Exploring a minibinder for an AlpA family phage regulatory protein

The target is an AlpA family phage regulatory protein from Cytophagales, possibly a single domain of it: MDDLSISPTRLSGFLRLDQVLQLIPVSKATWWNGCRTGQFPKPYKLAPRITAWKVSDIQQWLEHFDRTYYATKG

The starting binder is: SNNLSAASSAALAKLRKRNLAIHKRAAKKLGEEFSEKDVDESMKDYEDDPEKLEKVLNKFEKLVKEDPSGLSAGGVFEFAEALVDQ

This is the structural model for those sequences.
């Protein structure tokens, strides 16, 4: 597999679903349902068949998760 | 390019009509503009698999009827795709 010939979305600051799930390992259905309910960041529709999430939104979600998960210990 | 391909075309035409209807309903509920070209683009991946498209449309219709809010119509369609693919 040629890294350059597999052009991941080069949208600055965006991740496609498969890339998001490598970082936050839930099922696709769990992810989409959470996007719908507000548990997870909302996607952007960049084109009719291109849905992506801002890297900054994913990072903020992870920081919030860290804060709330560990804060219950103290 | 044979008799199975012709049967697939007929099934896809029926499913296209259904898909358009569900997208229009979703767009109305969400306050979105509707584009038939965008619907047709979404169906390109199913030209050889109308049975899978039908499963997607079953999920899509249910999601739109229950509550499409929180996503765009295209997002709800992709959610339906994810439910079919598990």
């Amino acid at each position: 597999m040629d890294d350059l010939s597999i052009s991941p979305t080069r949208l600055s600051g965006f991740l496609r679903l498969d890339q998001v799930l490598q970082l936050i390992p839930v099922s696709k259905a769990t992810w989409w349902n959470g996007c719908r309910t507000g548990q997870f960041p909302k996607p952007y529709k960049l084109a009719p068949r291109i849905t992506a999430w801002k890297v900054s939104d994913i990072q903020q979600w992870l920081e919030h998760f860290d804060r709330t998960y560990y804060a219950t210990k103290g | 390019s044979n008799n199975l391909s012709a049967a697939s075309s007929a099934a896809l035409a029926k499913l296209r009509k259904r898909n358009l209807a569900i997208h229009k309903r979703a767009a109305k509920k969400l306050g979105e503009e509707f584009s038939e070209k965008d619907v047709d683009e979404s169906m390109k991946d199913y030209e050889d698999d109308p049975e899978k498209l039908e499963k997607v449309l079953n999920k899509f219709e249910k999601l739109v009827k229950e509550d499409p809010s929180g996503l765009s119509a295209g997002g709800v369609f992709e959610f339906a795709e994810a439910l079919v693919d598990q």

All structures and binding changes described here are a computer model's predictions, not measurements.

The first mutant combines F77E and F79W in the binder's fourth helix, where Phe77 grazes the target's Arg49 and Phe79 rests against its Ala29, Trp32 and Asn33. Does the pair leave the target more firmly bound than the starting design does? No, the prediction is less firmly, and the starting design stays. No reliable pose emerges, so the contacts cannot tell us whether the new charge or the larger ring is responsible.

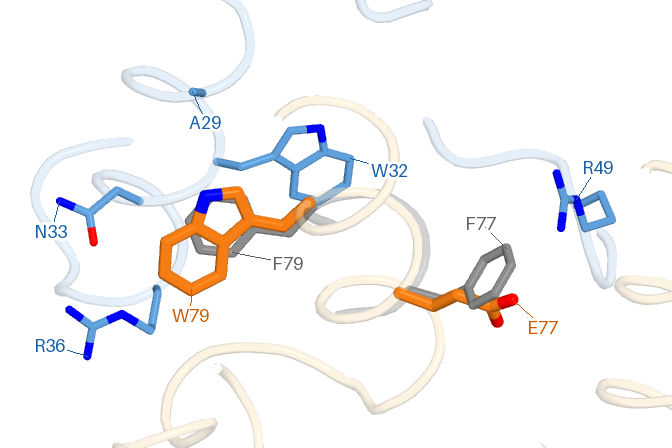
F77E and F79W near the target's Trp32, Asn33 and Arg49, with old side chains gray, new ones orange and target residues blue. The close-ups each come from a single predicted structure, whose polar contacts are dashed; a bond that most other predictions lack is treated as absent in the text.

Are P68V and F79Y deleterious to binding? The binder's Pro68 lies in a loop without lasting target contact, while Phe79 lies against the target's Ala29, Trp32 and Asn33. No, the pair is predicted to be advantageous, and both changes enter the best design so far. Tyr79 keeps the ring's packing and adds a hydrogen bond to Asn33, while Val68 just reaches the target's Arg36. The added hydroxyl is a plausible reason, although the two changes cannot be separated.

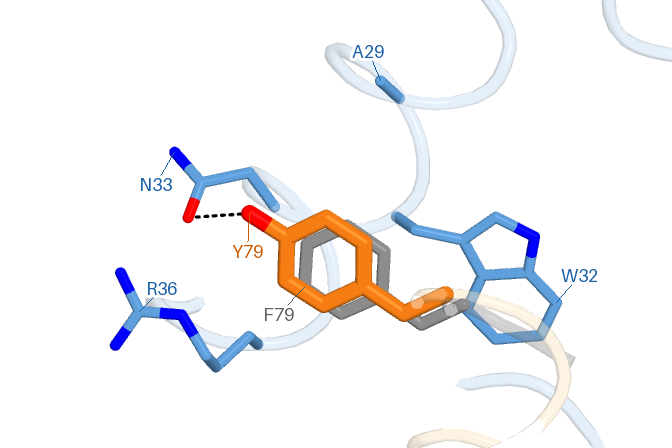
F79Y beside the target's Ala29, Trp32, Asn33 and Arg36.

In the binder's fourth helix, Glu78 packs against the target's Trp32 and hydrogen-bonds to its Thr51, and Leu83 brushes its Ala29. Is a mutant with E78G and L83R worth synthesizing for tighter binding? No, it is expected to bind far worse. The model cannot place it with confidence. Glycine removes the side chain behind Glu78's contacts and tends to loosen helices, but the bulky, charged Arg83 may also contribute.

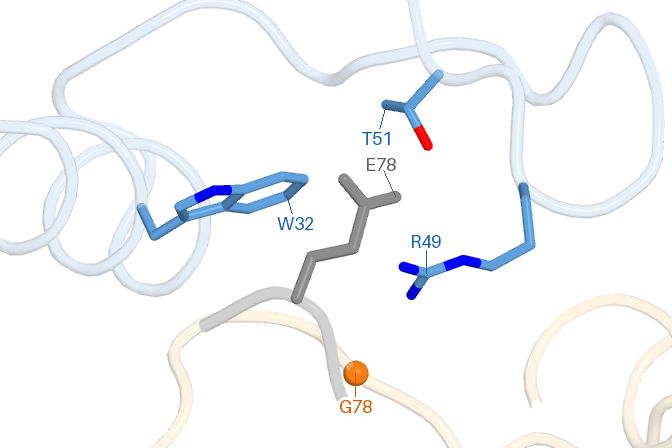
E78G near the target's Trp32, Arg49 and Thr51, with the mutant laid onto the earlier design's pose.

Do G70Y and L71E reduce the binder's hold? Both fall in a loop, where Gly70 lightly touches the target's Cys35, Arg36 and Lys42, and Leu71 nestles against its Trp32, Cys35 and Arg36. Yes, the predicted hold is greatly reduced, and no dependable pose remains. A carboxylate is probably a poor substitute for leucine on this largely nonpolar patch, and a tyrosine might crowd the loop.

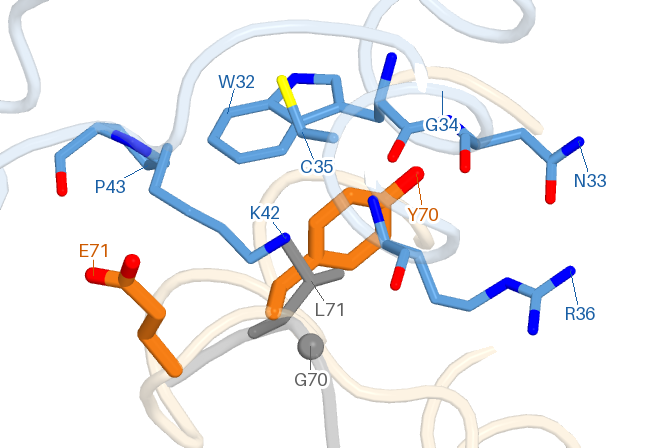
G70Y and L71E by the target's Trp32, Cys35, Arg36 and Lys42, with the mutant laid onto the earlier design's pose.

The binder's Tyr79 packs against the target's Ala29, Trp32 and Asn33, hydrogen-bonding to the last, and Ala82 sits against its Lys28 and Ala29. With Y79E and A82V, does the mutant bind more tightly than the best design so far? No, modelled binding is weaker. Glu79 forms a salt bridge with the target's Arg36, and Val82 meets Lys28 and Trp32. However, the binder's second helix loses its contacts with the target's Lys45 and Pro48. The new contacts apparently fail to repay the loss of these and of the aromatic ring.

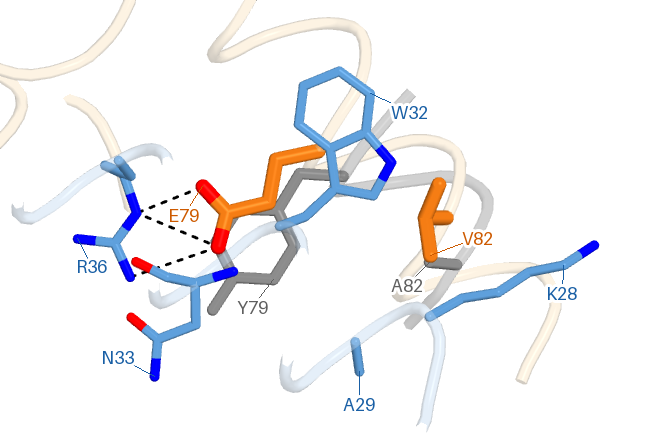
Y79E and A82V among the target's Lys28, Ala29, Trp32, Asn33 and Arg36.

Would D38R and E78R leave the target more firmly bound? Asp38, in the binder's second helix, forms a salt bridge with the target's Lys45, and Glu78 contacts its Trp32 and Thr51. No, the model predicts a far looser hold and finds no convincing pose. Both changes reverse a negative charge, so repulsion from a surface bearing Lys45 and Arg49 is a reasonable suspicion.

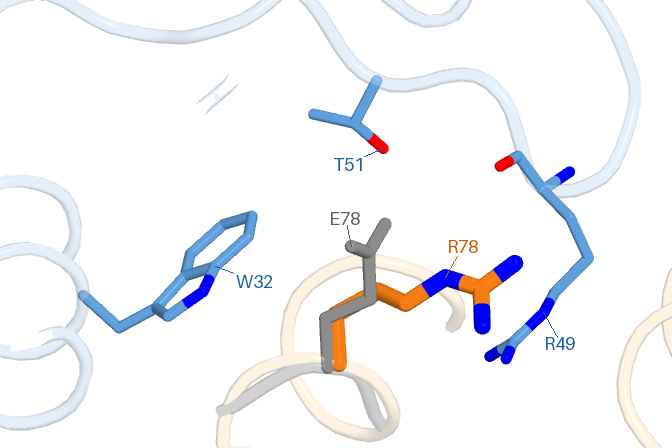
E78R near the target's Trp32, Arg49 and Thr51, with the mutant laid onto the earlier design's pose.

Next come Y79H and E81D, replacing the binder's tyrosine beside the target's Trp32 and Asn33 and the glutamate that pairs with its Arg49. Are they deleterious? Yes, the prediction is that they are severely so. The pose becomes uncertain, leaving only conjecture. Histidine offers a smaller, more polar ring, and aspartate keeps the charge but may fall short of the arginine.

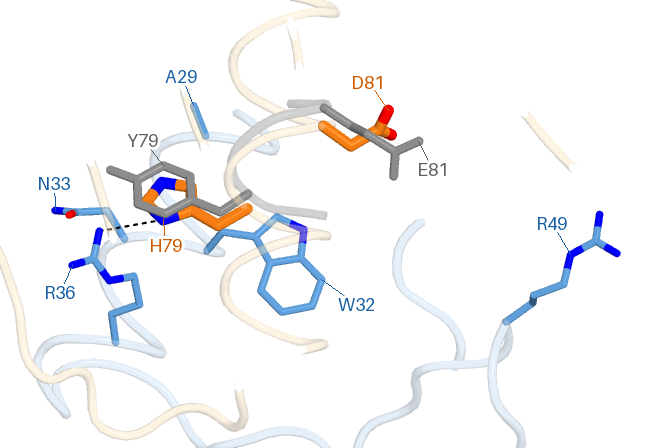
Y79H and E81D with the target's Trp32, Asn33 and Arg49.

The binder's Leu83 makes only glancing contact with the target's Ala29. Is the L83Y mutant worth making? No, its computed binding is much worse, with no trustworthy pose. Here a single change is responsible, though so faint a contact hardly explains the result. Tyrosine may be too large, as arginine may have been earlier, or leucine may help support the binder's own fold.

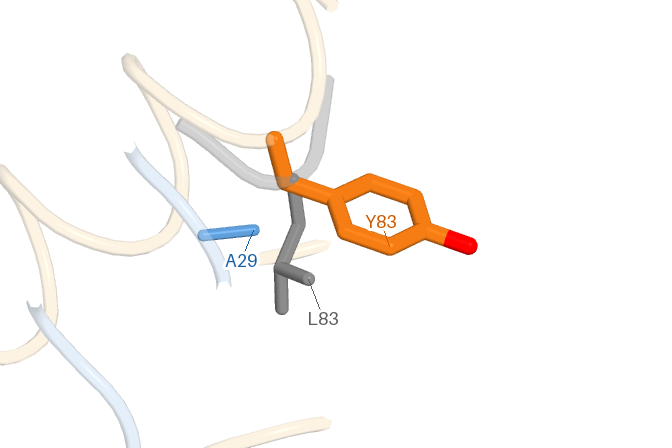
L83Y next to the target's Ala29.

Do F77E and Y79K weaken the hold? The binder's Phe77 only skims the target's Arg49, whereas Tyr79 lies against its Ala29, Trp32 and Asn33. Yes, the expected hold is much weaker, and the model settles on no clear pose. Lysine lacks the flat ring and brings positive charge near the target's Arg36. Still, F77E has now appeared in two unfavorable mutants, so losing Phe77 could matter too.

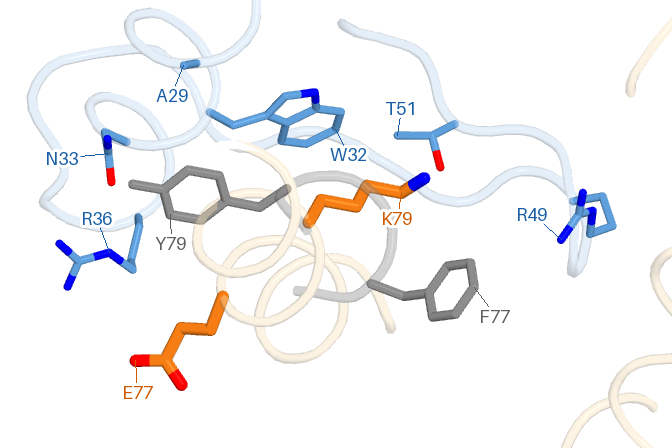
F77E and Y79K near the target's Trp32, Asn33, Arg36 and Arg49.

In the binder's second helix, Lys37 leans on the target's Pro48, and Glu41 on both Pro48 and Arg49. Does a mutant with K37Y and E41N bind more tightly than the best design so far? No, binding is predicted to be far weaker. Tyr37 finds no lasting contact, and Asn41 touches only Arg49. Neither now covers Pro48, which may explain the decline, along with the loss of an acid near the arginine.

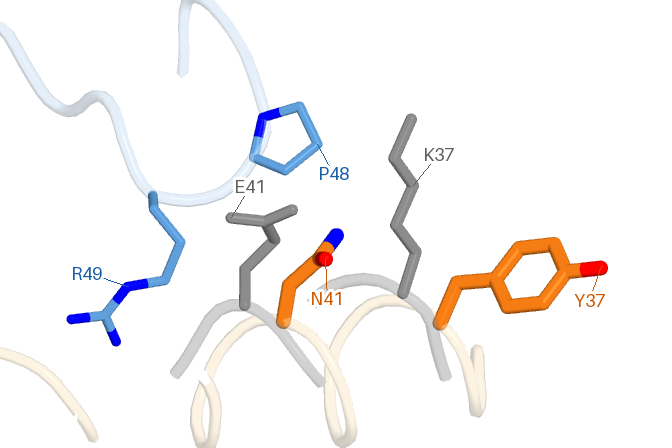
K37Y and E41N beside the target's Pro48 and Arg49.

What about K37L alone, replacing the same binder lysine against the target's Pro48: does it leave the target more firmly bound? Yes, more firmly in the model, and Leu37 joins the best design so far. Leucine packs against Pro48 just as lysine did. A compact, nonpolar side chain probably suits the proline ring better, and it also removes a positive charge from the approach to a basic surface.

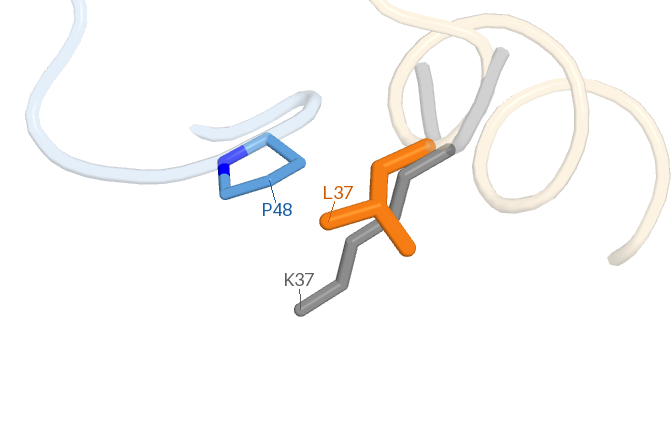
K37L against the target's Pro48.

The binder's Asp38 pairs with the target's Lys45, and Leu71 fits against its Trp32, Cys35 and Arg36. Are D38Q and L71F deleterious? Yes, they are computed to be strongly so. Gln38 gives up the salt bridge and touches the target's Pro48 instead. Phe71 keeps Trp32 and Cys35 but loses Arg36, as does the backbone of the binder's Asp67. Tyr79 picks up Arg36, evidently without compensating. Either the missing charge or the bulkier ring could be the cause.

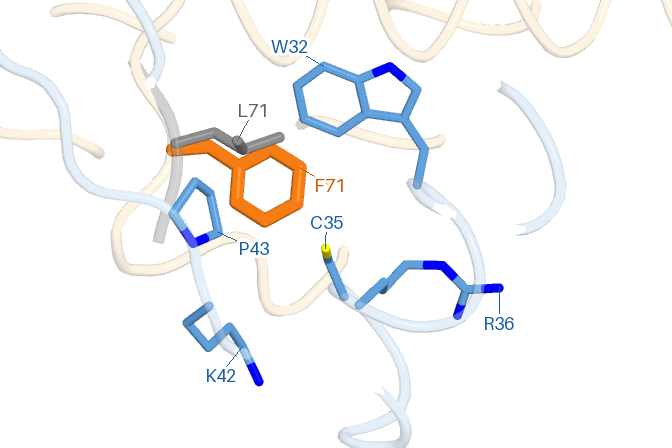
L71F by the target's Trp32, Cys35 and Arg36, with the old binder laid onto the new pose.

Is a mutant with V68P and G70N worth synthesizing? In the binder's loop, Val68 now packs against the target's Arg36, and the backbone of Gly70 hydrogen-bonds to its Lys42. No, it is expected to bind much worse, and its placement is unreliable. Proline restricts the backbone, and replacing glycine does too, so together they may keep the loop from adopting a suitable shape.

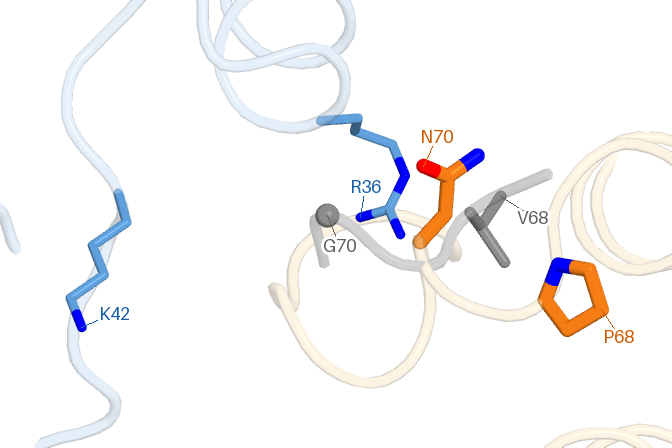
V68P and G70N near the target's Arg36 and Lys42.

Do N58D and G70N reduce the hold? Asn58, in the binder's third helix, has no persistent target contact, while Gly70 makes its backbone hydrogen bond to the target's Lys42. No, the predicted hold becomes firmer, and both changes are carried forward. Asn70 packs against the target's Arg36 and hydrogen-bonds to its backbone, and the binder's Leu71 regains a contact with Pro43 that the starting design had. Asp58 stays clear of the target, though its charge could help from a distance. Neither change can take sole credit, but the previous mutant's trouble now seems to lie with Pro68 or with that particular pairing.

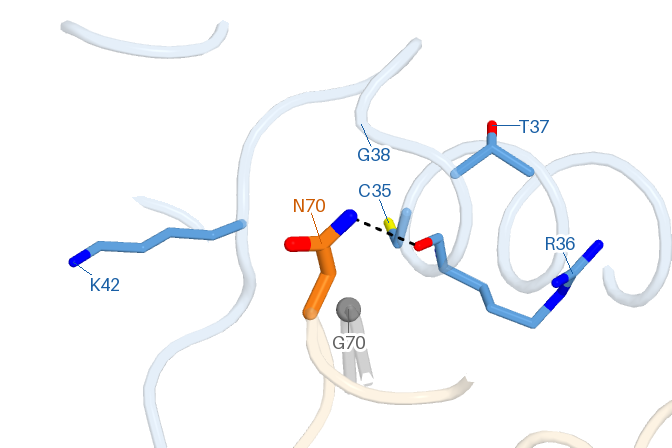
G70N beside the target's Cys35, Arg36, Thr37 and Lys42.

E78D shortens the binder's glutamate that lies against the target's Trp32 and hydrogen-bonds to its Thr51. Does this mutant bind more tightly than the best design so far? No, modelled binding is far weaker. Asp78 keeps the same partners, but the pose shifts. The shorter side chain may reach them only by pulling the binder out of position. Together with the glycine and arginine mutants, this suggests that the right charge is not enough and that length matters.

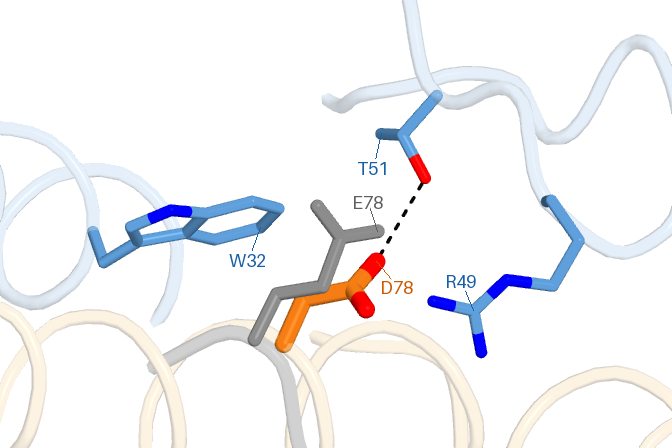
E78D with the target's Trp32, Arg49 and Thr51.

Would G75D and Y79L leave the target more firmly bound? Gly75, in the binder's fourth helix, just brushes the target's Trp32, and Tyr79 packs against Trp32 and Asn33 while hydrogen-bonding to the latter. No, the prediction is far less firmly, with no credible pose. Aspartate may crowd the tryptophan where glycine left room, and leucine supplies neither a ring nor a hydroxyl.

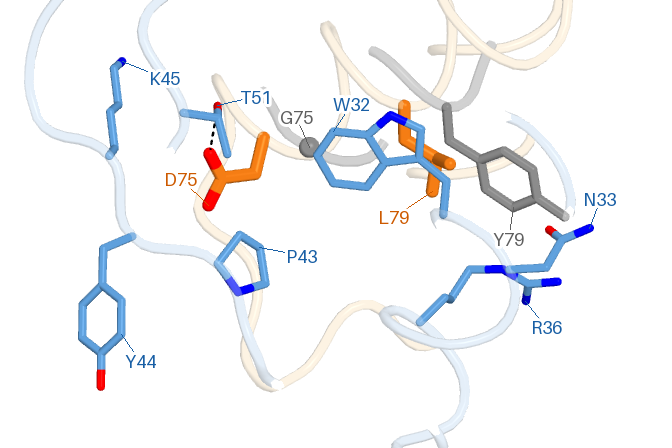
G75D and Y79L near the target's Trp32, Asn33 and Lys45.

The best design overall carries K37L, N58D, P68V, G70N and F79Y. It is predicted to bind far better than the starting design, with a confidently modelled interface. Its sequence is: SNNLSAASSAALAKLRKRNLAIHKRAAKKLGEEFSELDVDESMKDYEDDPEKLEKVLDKFEKLVKEDVSNLSAGGVFEYAEALVDQ

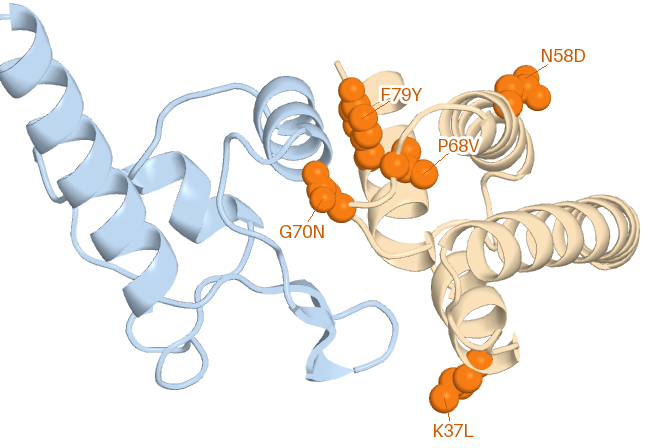
The final complex, with the target pale blue, the binder pale orange and side chains that differ from the start as orange spheres.

The predictions favor a binder that surrounds the target's Trp32 with Leu71, a full-length Glu78 that also reaches Thr51, and Tyr79, whose hydroxyl can bond to Asn33. They favor a loop with Val68 and Asn70 against the target's Arg36, a nonpolar Leu37 on its Pro48, and a small Ala82 by its Lys28. Acids complete the interface, with the binder's Asp38 facing Lys45 and its Glu41, Asp45 and Glu81 around Arg49.

The clearest things to avoid, by these predictions, are shortening the binder's Glu78 and putting tyrosine in place of Leu83. The other warnings come from paired changes and are less certain: removing or reversing the interface acids, swapping Tyr79 for a nonaromatic residue, histidine or tryptophan, replacing Phe77 or Gly75 with an acid, and putting charge or extra bulk at Leu71.